# Shaping a minibinder against Piccolo, mutation by mutation

The target comes from Piccolo, a presynaptic cytomatrix protein of the elephant shark Callorhinchus milii, and may represent a single domain. Its binding site spans several strands and an adjoining loop, mixing positively charged side chains with hydrophobic ones.

Target sequence: MGEIKIAVKREMKTDGEQLVVEILQCRNITYKFKSPDHLPDLYVKLYVINVSSQKRVFKKKTRVCRHDREPSFNETFRFSLNPSGHSLQILLISNGGKFMRKTLIGEAYVWLDKVDLRKRAVNWHKLLVSSLDSQRALGTTTPLN

Starting 63-residue minibinder: NPANNGFSDEQEREDAEEQFEEMKKYYEEKGPSREYFEEIREMYKAEGAKYYVEAAEKVLALI

Predicted starting complex, target first:
């Protein structure tokens, strides 16, 4: 599947709390592209989700990293909110070209209540191809079937 | 979902709405090209991408 490196922290500003999310880099992307030599154009879509309501309260996208199977984005996103009771949904996406449909490579969830946000927390997160499996990895859902 | 290239239905719908805005911006910058967007609509139909078909039809309605 592969992994994505994410850093999170809470910053206290004079006008309130900020959640700081860094989308750093990917490694070991094992998605089966068109050929072994195919170099995809990849980007990340980031949602901040209120866990109680399940509403996506913020949305951001990284730049597209062209022709790179292990992109380094190194992008920082800042959100004015209290991180408590929120999660991140992180989607790694392959861009197929002008007006072509996109492909989901994998996704990860980060449960912010389980992270010590007092300082910069840097972790590799597994990218999964099923939203149920991603939620199970975070402990937010029970298995079905 | 294989029909959604791995995306959930909700995510596919949101991505299609973004695609509509991109096609509309392209149309506004480059001028009308009904045949071009008709070809795109047919590509989405062949892929079974119902929300993308709707997005392309909305652009075509502006032309």

At the start, the binder's N-terminal loop lies along target residues R101 to L104. Acidic side chains on its first helix pair with the target's K45, R56, K59, K61 and R101, while its first two helices gather around target F99.

All structures and changes in binding described here are computed predictions, not laboratory measurements.

## 1. F7->Y

With F7->Y, predicted binding is essentially unchanged from the starting design, which stays in place. In the binder's N-terminal loop, F7 rests against target I93, K102, T103 and L104. Tyrosine keeps all but I93, suggesting that either aromatic ring suits this patch.

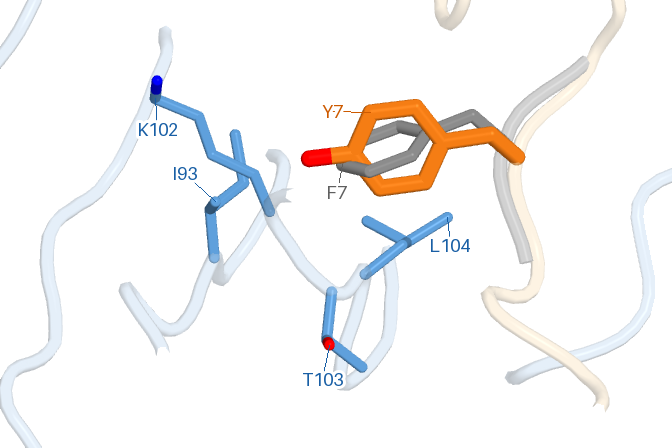
F7->Y beside target I93, K102, T103 and L104, with the old side chain gray, the new one orange and target residues blue. In every panel, a dashed line is a polar contact in that particular model; the text counts only contacts that most of the models share.

## 2. D15->N

D15->N improves predicted binding and is carried forward. This first-helix residue gives up a salt bridge to target K45, and the neutral asparagine only grazes K45 and K102. Elsewhere, binder N5 gains a hydrogen bond to target R101, and binder Q19 gains one to the backbone of target M100. These may outweigh the lost charge pair.

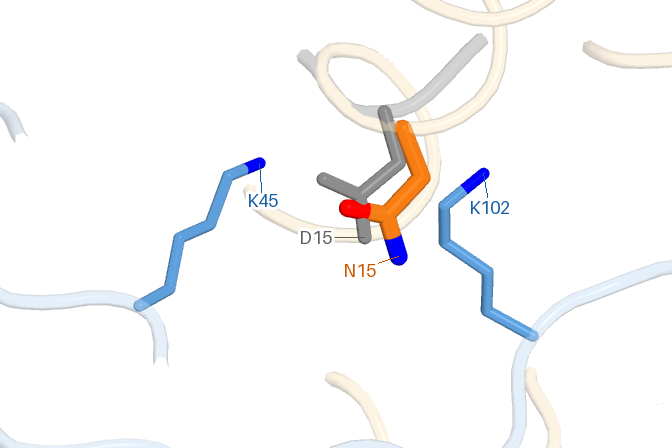
D15->N with target K45 and K102.

## 3. E12->L

Predicted binding is weaker with E12->L, so E12 stays. On the first helix, glutamate forms a salt bridge with target R101, whereas leucine finds no lasting contact. Binder Q11 also loses its hydrogen bonds to target Y47 and R56, so the cost may be partly indirect.

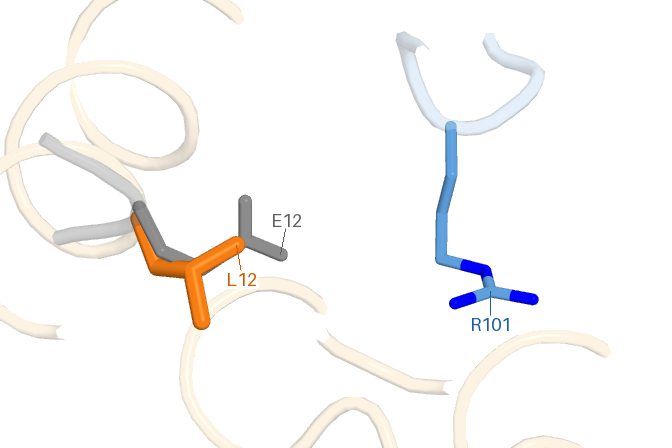
E12->L with target R101.

## 4. Y36->L

Y36->L gives stronger predicted binding and joins N15 in the best design so far. The second-helix tyrosine lies against target F99, but the smaller leucine has no steady partner on the target. The hydrogen bonds gained in design 2 also vanish. The contacts do not explain this gain.

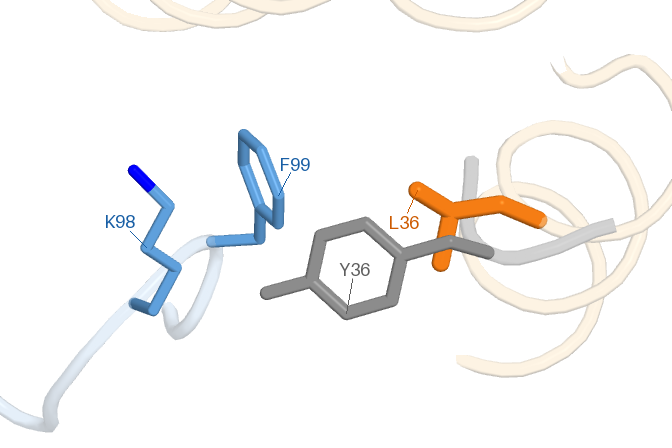
Y36->L near target K98 and F99.

## 5. A3->V, E12->K and I40->L

Together, A3->V, E12->K and I40->L make predicted binding much weaker, and all are dropped. Binder position 3 loses its backbone hydrogen bond to target R101, while L40, on the second helix, still touches target F99. K12 removes the salt bridge to R101 and brings a positive charge to an already positive site. That reversal is a plausible cause, though it is not tested alone.

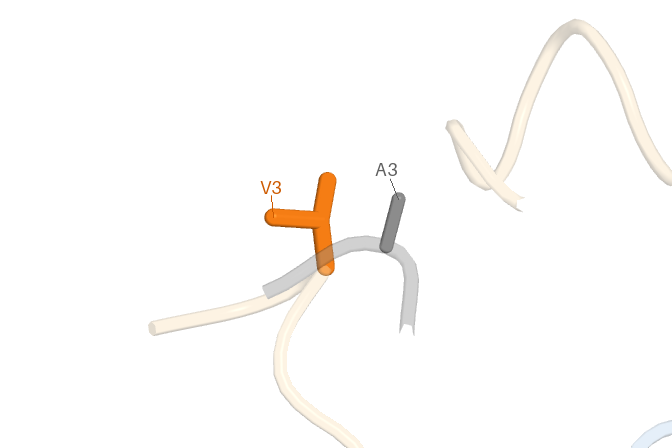
A3->V, with no target residue near enough to draw.

## 6. V59->F

V59->F leaves predicted binding about the same and is not kept. Neither side chain at this third-helix position makes steady contact with the target. Binder Q19 and F37 pick up contacts with target M100 and F99, respectively, without evident benefit.

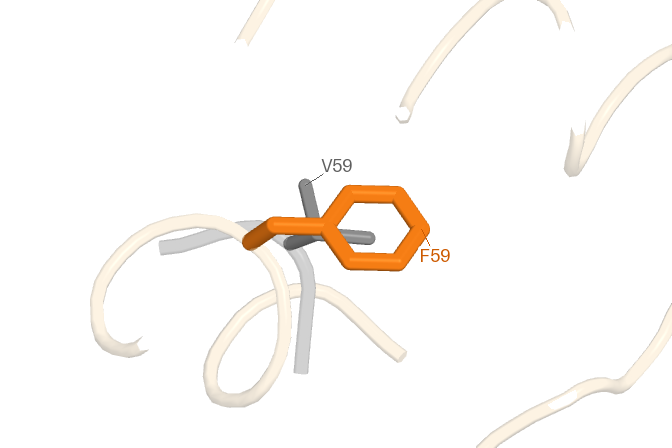
V59->F, with no target residue close enough to show.

## 7. E14->V

After E14->V, predicted binding is roughly unchanged, and E14 remains. This first-helix glutamate hydrogen-bonds to target Y47 and forms salt bridges with R56 and K59, while valine merely brushes the surface. Charged groups must shed water to pair up, which may be why these contacts bring little net gain.

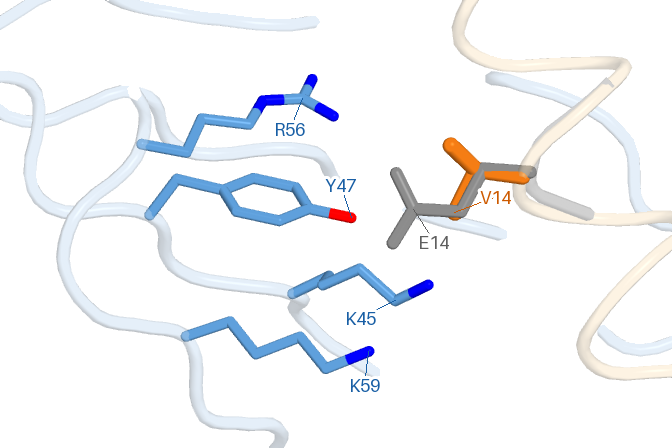
E14->V facing target K45, Y47, R56 and K59.

## 8. M43->R and A61->S

The pair M43->R and A61->S strengthens predicted binding, and both enter the best design so far. On the second helix, arginine preserves methionine's packing against target M100 and adds a hydrogen bond to the backbone of target F99. Its long stem and polar tip suit that double role. Binder position 61, on the third helix, has no steady target contact either way, so R43 is the likelier contributor, but the two are not separated.

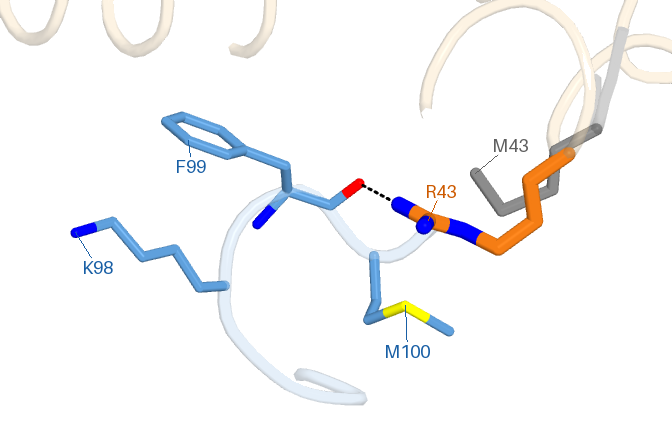
M43->R beside target K98, F99 and M100.

## 9. E18->D, E22->Q and E47->Q

Combining E18->D, E22->Q and E47->Q reduces predicted binding, and none is kept. On the first helix, the shorter D18 loses salt bridges to target K45 and K59, and position 22 stays at the fringe of the interface. On the second, Q47 still lies against target R101 and adds a backbone hydrogen bond. Lost reach at position 18 may be responsible, although binder Q11 also loses contacts with target Y47 and R56.

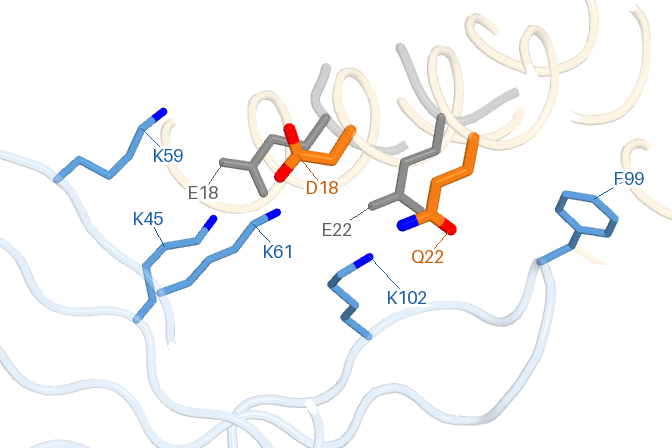
E18->D and E22->Q with target K45, K59, K61, F99 and K102.

## 10. A3->S and E12->L

With A3->S and E12->L, predicted binding is weaker, so both are discarded. Serine preserves the binder loop's backbone hydrogen bond to target R101. Leucine forfeits the salt bridge to that arginine, and binder Q11 loses the same contacts as in design 3. The repetition points toward position 12.

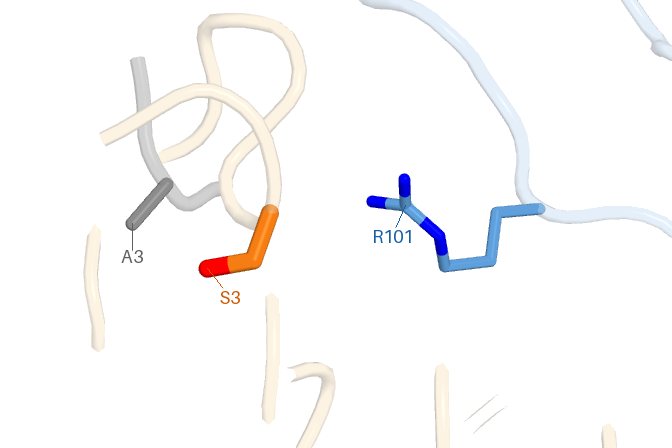
A3->S with target R101.

## 11. A49->Y

A49->Y sharply reduces predicted binding, and alanine stays. Both residues touch target R101 from the loop between the binder's second and third helices, so the contacts alone give no explanation. A bulky ring may simply fit this turn poorly.

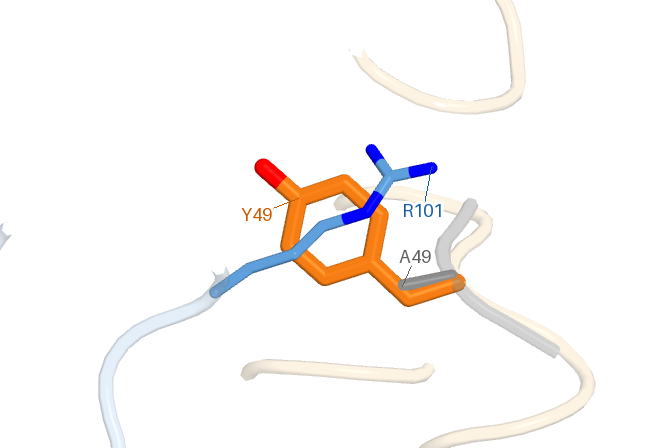
A49->Y beside target R101.

## 12. F7->V

F7->V makes predicted binding far weaker and is rejected. Where phenylalanine spans target I93, K102, T103 and L104, valine reaches only L104. New contacts from binder N15 to target K45 and K102 do not make up the difference. Since tyrosine is tolerated, the patch seems to need a broad side chain, beyond mere hydrophobicity.

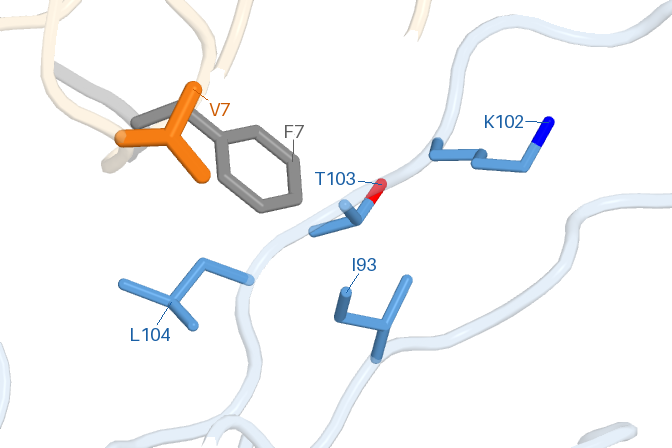
F7->V with target I93, K102, T103 and L104.

## 13. N4->E

Predicted binding is about level with N4->E, which is not adopted. Both side chains only skim target R101 from the binder's N-terminal loop. The added negative charge forms no salt bridge, so being near an arginine is apparently not enough.

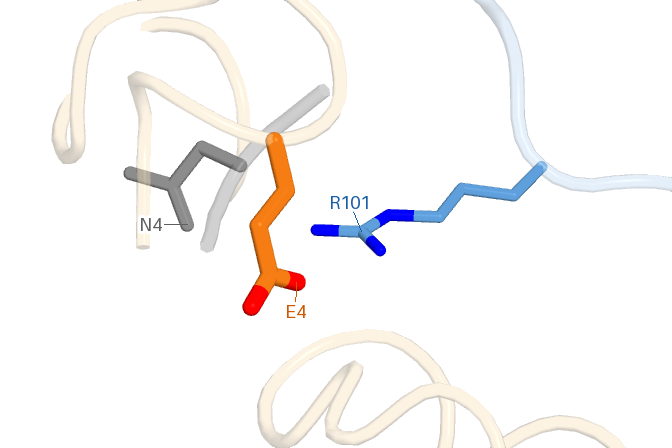
N4->E near target R101, with the old binder overlaid on the new pose.

## 14. Y44->F

Y44->F leaves predicted binding essentially unchanged, and Y44 is retained. Without its hydroxyl, this second-helix residue loses a hydrogen bond to the backbone of target F99, and the ring settles against target R101. The two effects may roughly cancel.

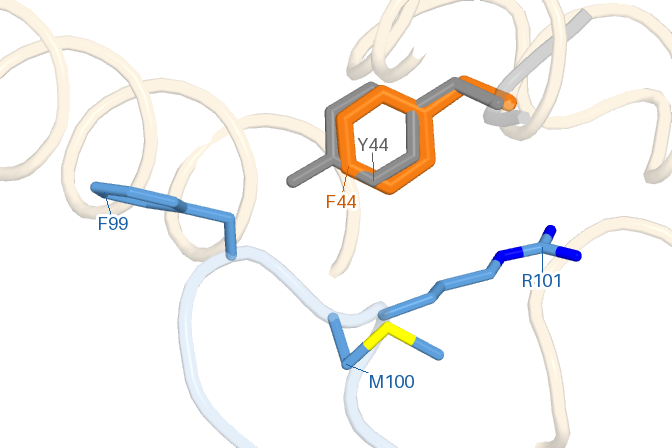
Y44->F with target F99, M100 and R101.

## 15. E14->R

E14->R weakens predicted binding and is set aside. The hydrogen bond to target Y47 and the salt bridges to R56 and K59 give way to a positive charge near R56. Valine loses the same bonds without a clear penalty, which suggests that repulsion is the problem.

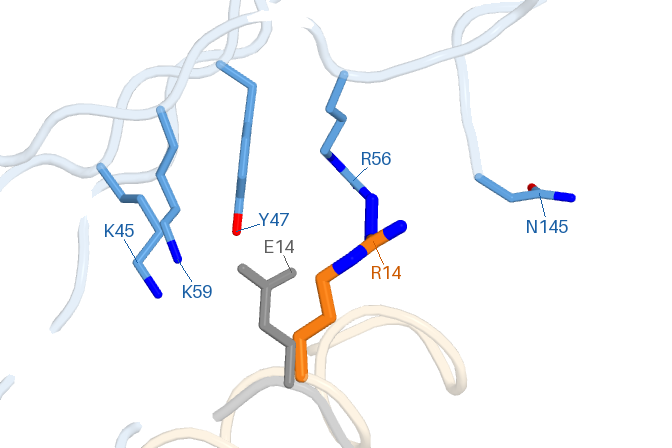
E14->R among target K45, Y47, R56 and K59.

## 16. A16->G, L36->Y and K58->R

With A16->G, L36->Y and K58->R, predicted binding is improved, making this the best design so far. The restored Y36 again meets target F99. Binder positions 16 and 58, on the first and third helices, have no steady target contact before or after. It is tempting to credit tyrosine, but removing it helps in design 4, so the source of the gain is unresolved.

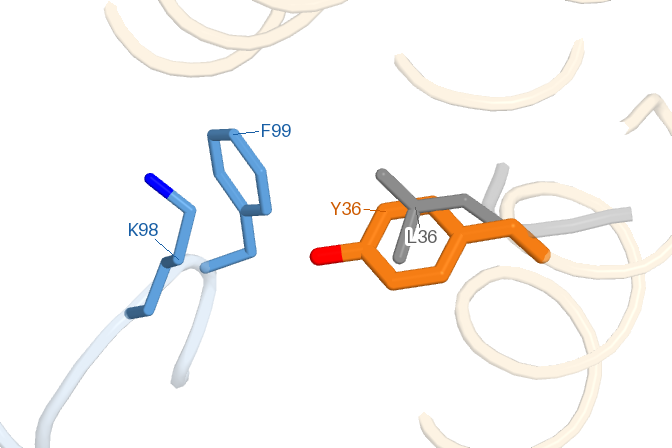
L36->Y near target K98 and F99.

## 17. N5->H, Q11->M and Y26->I

N5->H, Q11->M and Y26->I together give weaker predicted binding and are not kept. In the binder's loop, H5 retains asparagine's contacts with target R101 to L104. On the first helix, I26 still touches target K98 and F99, and M11 replaces glancing contacts with packing against target Y47, R56 and L91. Nothing in these contacts accounts for the decline.

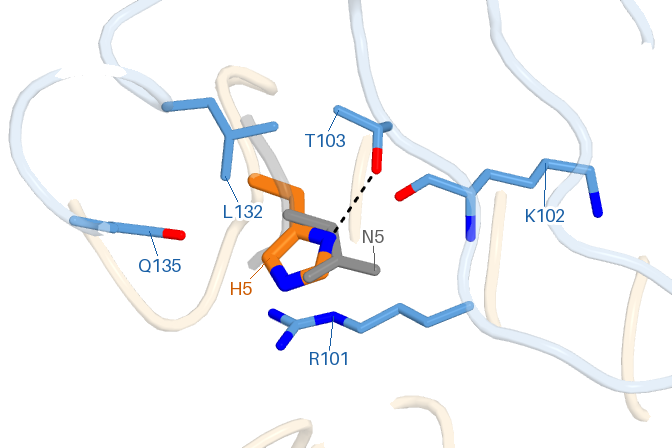
N5->H with target R101, K102, T103, L132 and Q135.

## What this target wants from a binder

Design 16 is the best overall, with much stronger predicted binding than the start and a confidently modelled interface. It carries D15->N, A16->G, M43->R, K58->R and A61->S, with position 36 back at tyrosine.

Final sequence: NPANNGFSDEQERENGEEQFEEMKKYYEEKGPSREYFEEIRERYKAEGAKYYVEAAERVLSLI

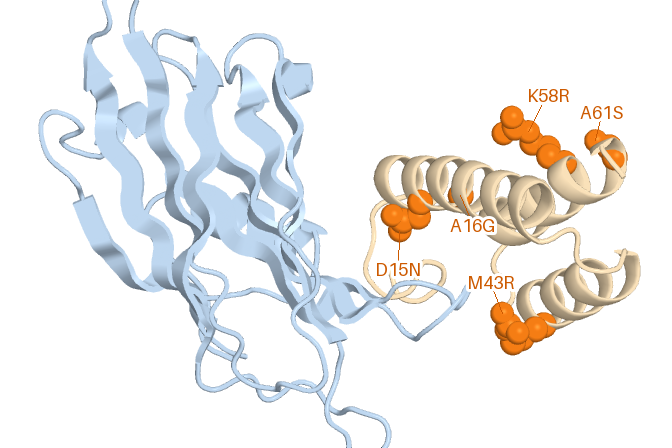
The final complex, with the target pale blue, the binder pale orange and side chains that differ from the start as orange spheres.

The predictions favor an aromatic ring at binder position 7, covering target K102 to L104, and glutamate at 12, paired with target R101. They prefer small alanine to tyrosine at 49, and neutral asparagine to aspartate at 15. With less certainty, since the evidence comes from combined mutations, they favor glutamate at 18 to reach the target's lysines and arginine at 43 to engage target F99 and M100. Binder Q19, M23, Y26, Y36, I40 and Y44 surround F99 in the final model, though neither Y36 nor the hydroxyl of Y44 appears essential.

The changes to avoid, by these predictions, are shrinking binder position 7, removing the acid at 12, placing a positive charge at 14 and adding a bulky ring at 49. Although the site is strongly positive, it appears to reward negative charge only at particular positions.